# Mutating a minibinder against nucleoside 2-deoxyribosyltransferase

The target was nucleoside 2-deoxyribosyltransferase from Chloroflexota.

Target sequence: MKIFIAGIMQGSKKGKGIQEQDYRQIIRDAIKINHPDAEIVDPFSLFPNSVEYDDQRAKEVLFAMGAEAGSADVVIAYLPEASMGTALEIIRAYDNGKTIISISPMEENWVIRAVSAKIFPTLDEFCNWIQQAQLQEL

Starting binder: SREELRERLIKLSKLAIKIVEENGAKTDEDKEALEVLKEILELAQNGIPSELMELLVLQFASEEYGVTDEEMFEMIN

The two are predicted to dock like this:
Amino acid sequence: MKIFIAGIMQGSKKGKGIQEQDYRQIIRDAIKINHPDAEIVDPFSLFPNSVEYDDQRAKEVLFAMGAEAGSADVVIAYLPEASMGTALEIIRAYDNGKTIISISPMEENWVIRAVSAKIFPTLDEFCNWIQQAQLQEL
Amino acid sequence: SREELRERLIKLSKLAIKIVEENGAKTDEDKEALEVLKEILELAQNGIPSELMELLVLQFASEEYGVTDEEMFEMIN
């Protein structure tokens, strides 16, 4: 099972915030408890020097990762704030029949509502759920 | 039909790009939106268009420039 973590570049503080690393590791650790064989695609892991990239290079990497989101079996979208780029990523994945699980407080964002199989308002709620869930049953 | 959606999405995407470019793409957020709009245009022209992509373009025009869906459709028709 291939799982993509979306929204890392768009949902953090400007620049190279600590929160980017914290939520990615939290999501990865929670998935691995109940899905130890899952292949997790995380842009930060694939491009370990991406925090050192200038803004243009970071954007080029982000758009290249859009295709990886479409190739995954499940997309975990971390969306604490609105992002047009991340919205396009989850739309492309949805159009390709992928399962979208969203972590977002924005219940009024109807793109999120339209594409998501599950929506969790907080990271803690996602983590509690994923440790017991069987993703293949979605 | 798929082809009607494709033609409509091409026109809407081009209109949205024009609006951003005429306003000078002043912020980092404007520049990011422009890049995404160009990707949507590419997908409409050479890939598989989607009604959700259309909604995203319309939402952008409404939220950033106050252009209603009806106005967008009138301007491309």

None of these binders was made or assayed, so every structure and binding effect is a prediction.

## L55V+L56G

The calculation strongly disfavored L55V+L56G. In the starting binder's helix 3, L55 lay against target W110, while L56 nestled among target M84, A87, L88 and I91. The candidate could not be placed reliably on the target. Glycine probably emptied a hydrophobic site and loosened the helix, although the valine may also have contributed.

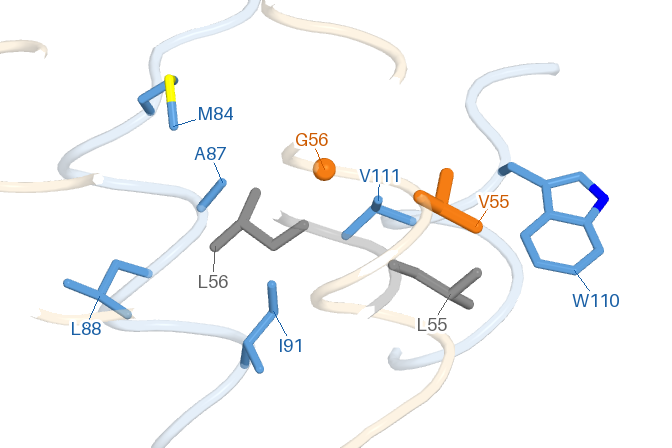
L55V+L56G near target M84, L88, I91 and W110, with old side chains in gray, new ones in orange and target residues in blue. Only one of the repeated predictions is pictured each time, with dashes for its possible hydrogen bonds; some don't hold up in repeat predictions, and the text doesn't count them.

## E35H+L52P

E35H+L52P ranked higher and became the template for further mutations. Binder H35, like the glutamate before it, only grazed target K59. P52 kept leucine's contacts with target I91 and Y94 and added V115, plausibly because a compact ring suited the start of helix 3. Binder E32 and Q59 gained hydrogen bonds to the target backbone at G85 and W110, respectively. Neither mutation was tried alone.

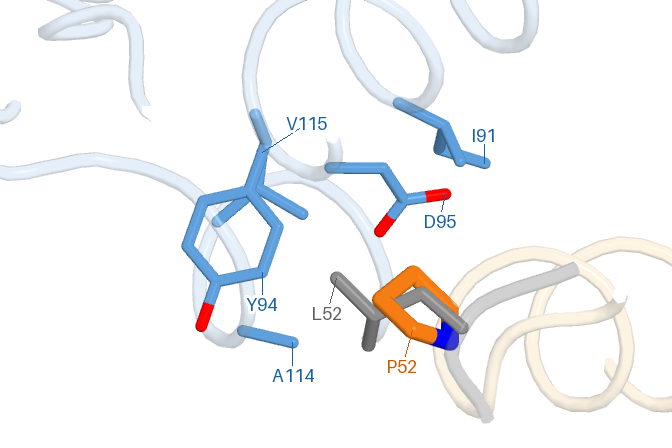
L52P beside target I91, Y94 and V115.

## A33Y

Predicted affinity decreased with A33Y. The alanine, in helix 2, had hardly reached target M84, and tyrosine packed against it. However, binder Q59 and P52's more distant neighbor D69 both stopped packing against target W110. The bulky ring may have bought one contact by disturbing the fit elsewhere.

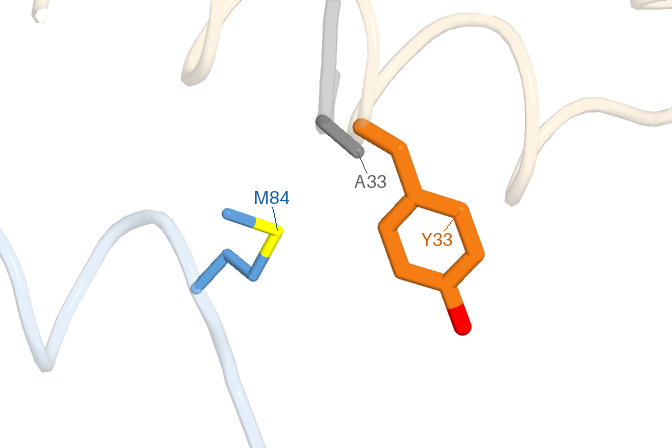
A33Y next to target M84.

## V36A

V36A was expected to hurt binding. From helix 2, valine had spanned target M84 and L88, whereas alanine reached only M84. Binder E32 also lost its hydrogen bond to target G85, and binder D69 left target W110. Alanine was apparently too small for this nonpolar site.

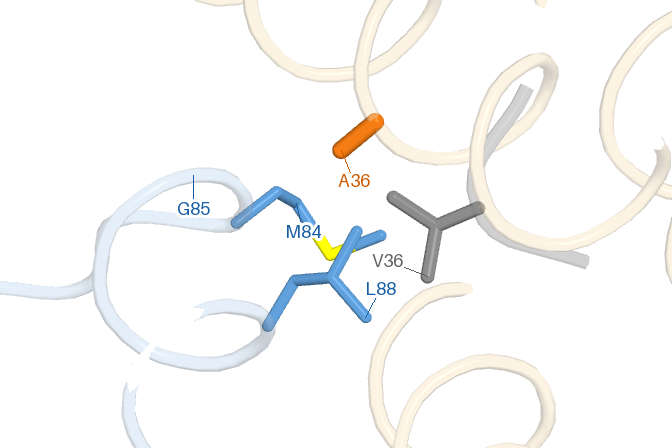
V36A facing target M84, G85 and L88.

## V36Y+I40T+S50N

V36Y+I40T+S50N ranked far below the template. Binder V36 and I40 had both leaned on target L88, and the binder's loop residue S50 had hydrogen-bonded to target D95. No dependable binding arrangement emerged for the candidate. Crowding by tyrosine, threonine's polarity and asparagine's different reach were all possible causes.

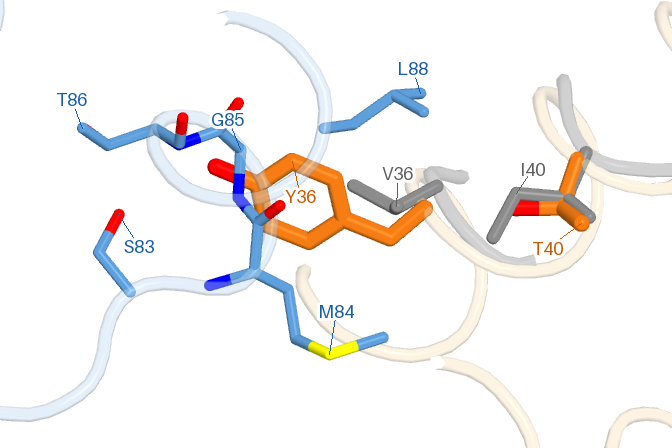
V36Y and I40T laid onto the template's pose, near target M84, G85 and L88.

## P52F

With P52F, the modelled interface deteriorated sharply. Phenylalanine retained proline's contacts with target I91, Y94 and V115 and added A114, but the binder shifted. Its E32 and Q59 lost their hydrogen bonds to the target backbone, and its L56 parted from target V111. The larger ring seemed to pry the binder out of position.

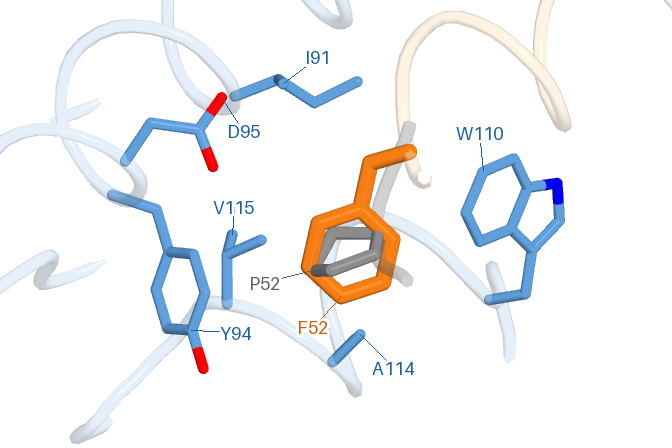
P52F among target I91, Y94, A114 and V115.

## E29Y+A33G+D69P

The calculation favored E29Y+A33G+D69P, and all three mutations entered the template. Binder E29 had lacked a steady partner, but tyrosine settled against target A82 and M84. G33 skimmed target M84 as alanine had, and P69 took over aspartate's contact with target W110. The new aromatic packing offered the most visible explanation, though no candidate isolated it.

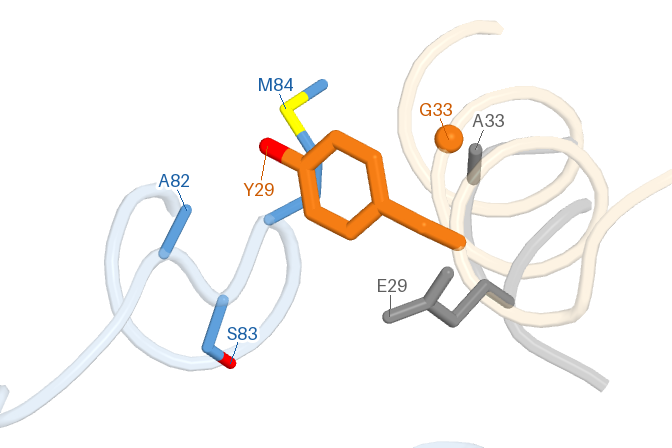
E29Y and A33G near target A82, S83 and M84.

## V36Y+F60V

V36Y+F60V ranked lower. Both positions stayed in contact with target M84, but Y36 traded target L88 for L62 and G85. Binder E32 lost its packing against target M84 and its hydrogen bond to target G85. Tyrosine may have displaced that glutamate, while the smaller V60 could have carried its own cost.

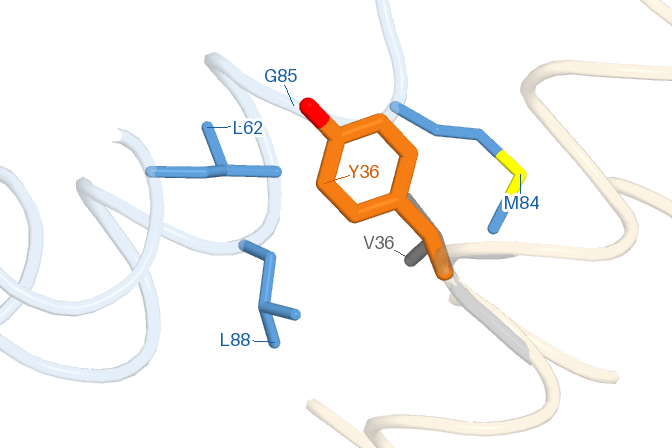
V36Y near target L62, M84, G85 and L88, with the template laid onto the new pose.

## S50R+P52Y+M53W

Predicted affinity fell steeply with S50R+P52Y+M53W. In the template, binder S50 hydrogen-bonded to target D95, while binder P52 and M53 rested on target I91. The candidate's placement was too uncertain to assign contacts. Three large side chains so close together probably overfilled this part of the interface.

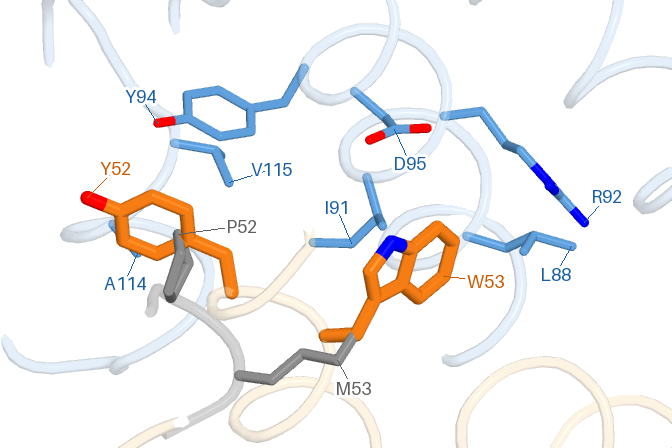
P52Y and M53W beside target L88, I91, Y94 and D95.

## M53Y+Q59H+F60Y

M53Y+Q59H+F60Y was heavily disfavored by the calculation. Binder Y53 added a hydrogen bond to target D95 and packing against target L88, while Y60 stayed on target M84. H59 hydrogen-bonded to target N109, replacing glutamine's bond to the backbone of target W110. Meanwhile, binder I40 and L56 lost target L88, and binder L43 lost target R92. The new polar contacts apparently could not repay these losses.

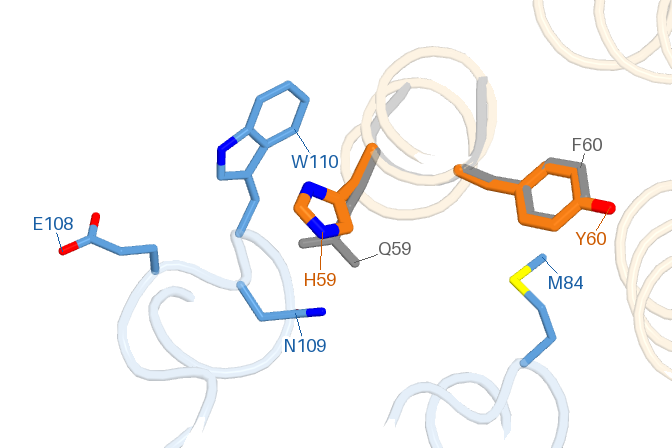
Q59H and F60Y near target M84, N109 and W110, with the template superimposed on the new pose.

## I48D

The modelled interface deteriorated with I48D. This loop isoleucine had only brushed target R92, and aspartate found no lasting partner. Farther away, binder L56 lost target L88, and binder Q59 lost target N109. The local contacts did not explain the result, though the added charge may have unsettled the loop.

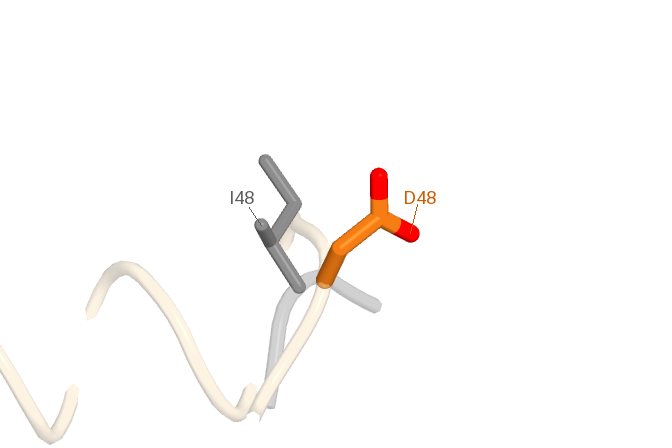
I48D with the template laid onto the new pose and no target residue close enough to draw.

## G33V+P69Y

G33V+P69Y ranked much lower. V33 pressed against target M84, which glycine had scarcely touched, but binder Y29 and E32 stopped packing there. Y69 also failed to keep proline's contact with target W110. As with A33Y, bulk at position 33 may have displaced more useful contacts, although either mutation could have driven the drop.

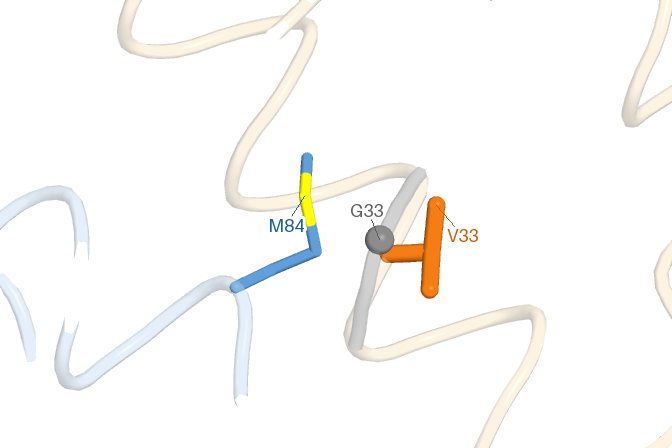
G33V beside target M84, with the template overlaid on the new pose.

## E39A

Predicted affinity increased with E39A, which joined the template. Glutamate had lain against target L88, whereas alanine made only glancing contact with target L62, F63 and L88. Although binder I40 and L56 lost target L88, binder H35 gained target A58, V36 gained target L62, and K38 formed a salt bridge with target D55. Removing a long, charged side chain from nonpolar surroundings likely let helix 2 settle differently.

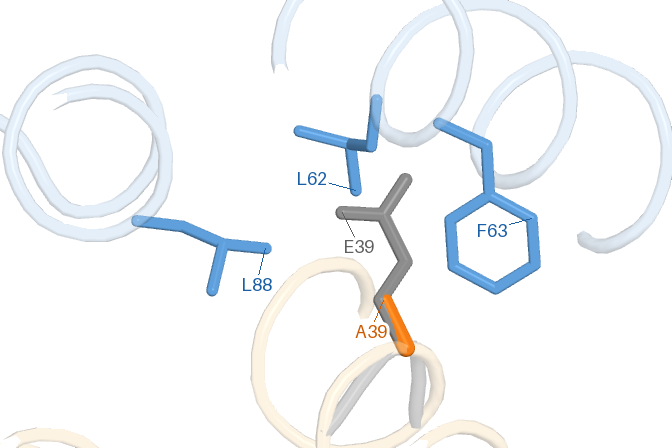
E39A facing target L62, F63 and L88, with the template laid onto the new pose.

## V36M+L43I

V36M+L43I was expected to hurt binding badly. M36 kept target M84 and L88 but lost L62, while I43 retained leucine's contacts with target F63 and R92. These modest changes did not fully explain so large a drop. Methionine's length or isoleucine's branching may have fitted poorly.

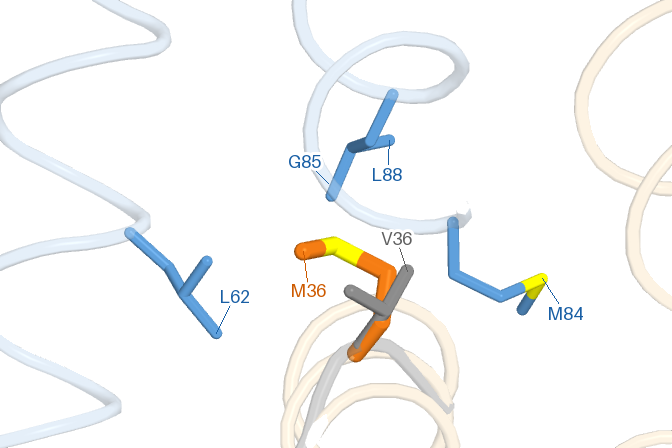
V36M among target L62, M84, G85 and L88.

## Y29H+A39I

The calculation disfavored Y29H+A39I. Tyrosine had covered target A82, S83 and M84, but histidine just skimmed A82. I39 packed against target K59, L62, F63 and L88, yet the binder contacts that H35, V36 and K38 had gained with E39A disappeared. That reversal suggested position 39 needed to be small as well as uncharged, although losing tyrosine probably mattered too.

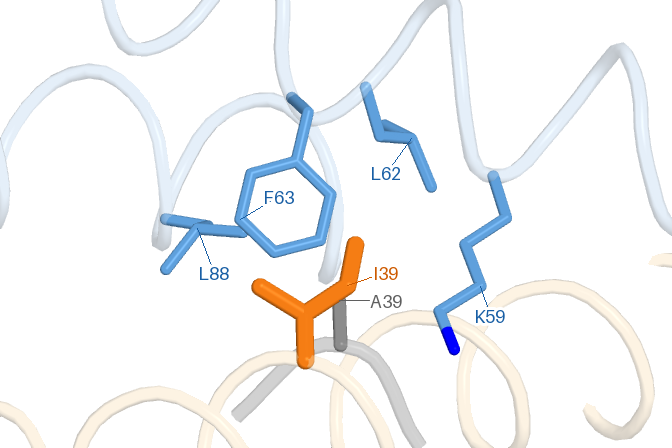
A39I against target K59, L62, F63 and L88.

## E32D

E32D left predicted affinity essentially unchanged, and the template kept E32. Glutamate had hydrogen-bonded to the backbone of target M84 and G85, while the shorter aspartate merely grazed target V51. The contacts did not explain the tie, which cautioned against blaming earlier declines on E32's lost hydrogen bond alone.

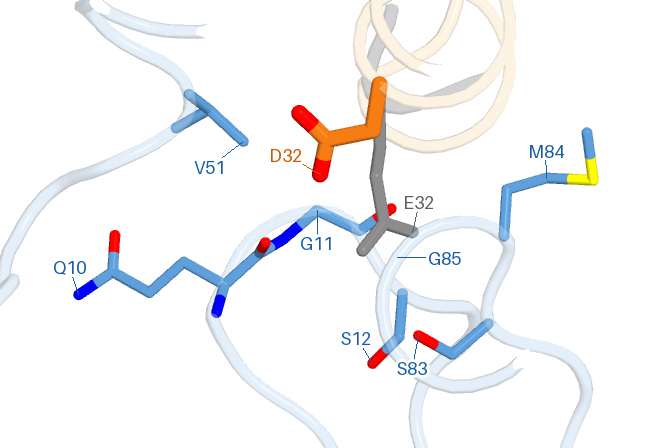
E32D near target V51, S83, M84 and G85.

## E29Y+A33G+E35H+E39A+L52P+D69P

The best design carried these six mutations, ranked far above the starting binder and had a confidently predicted interface.

Final binder: SREELRERLIKLSKLAIKIVEENGAKTDYDKEGLHVLKAILELAQNGIPSEPMELLVLQFASEEYGVTPEEMFEMIN

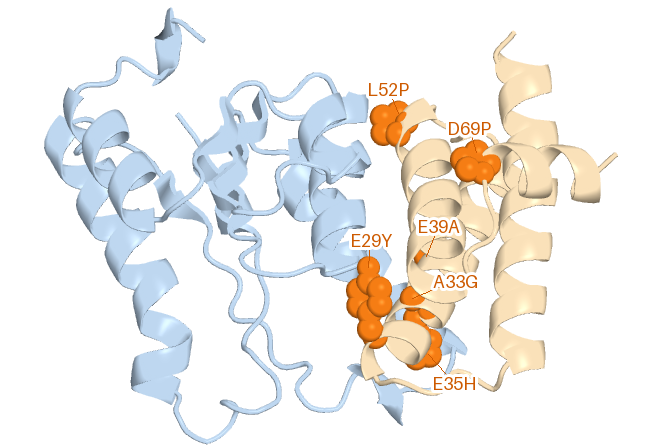
The final complex, with the target in pale blue, the binder in pale orange and side chains that differ from the start as orange spheres.

## What this target wants from a binder

The predictions favored hydrophobic coverage of target M84, L88 and I91 by binder helices 2 and 3. At the center were a medium-sized valine at binder position 36 and a leucine at 56, with aromatic Y29 and F60 also meeting target M84. Compact P52 suited target I91, Y94 and V115, while binder Q59 and P69 held target W110.

Around that core, the favored design placed polar partners. Binder K38 and E42 formed salt bridges with target D55 and K59, binder S50 hydrogen-bonded to target D95, and binder H35 and Q59 bonded to the target backbone.

The calculations favored keeping binder positions 33 and 39 small and avoiding an aromatic ring at 52, aspartate at 48 or alanine at 36. Larger residues at 36 and glycine at 56 were also disfavored, though only tried alongside other mutations. Bigger side chains often gained a local contact while losing others, so the fit of the whole binder was the better guide.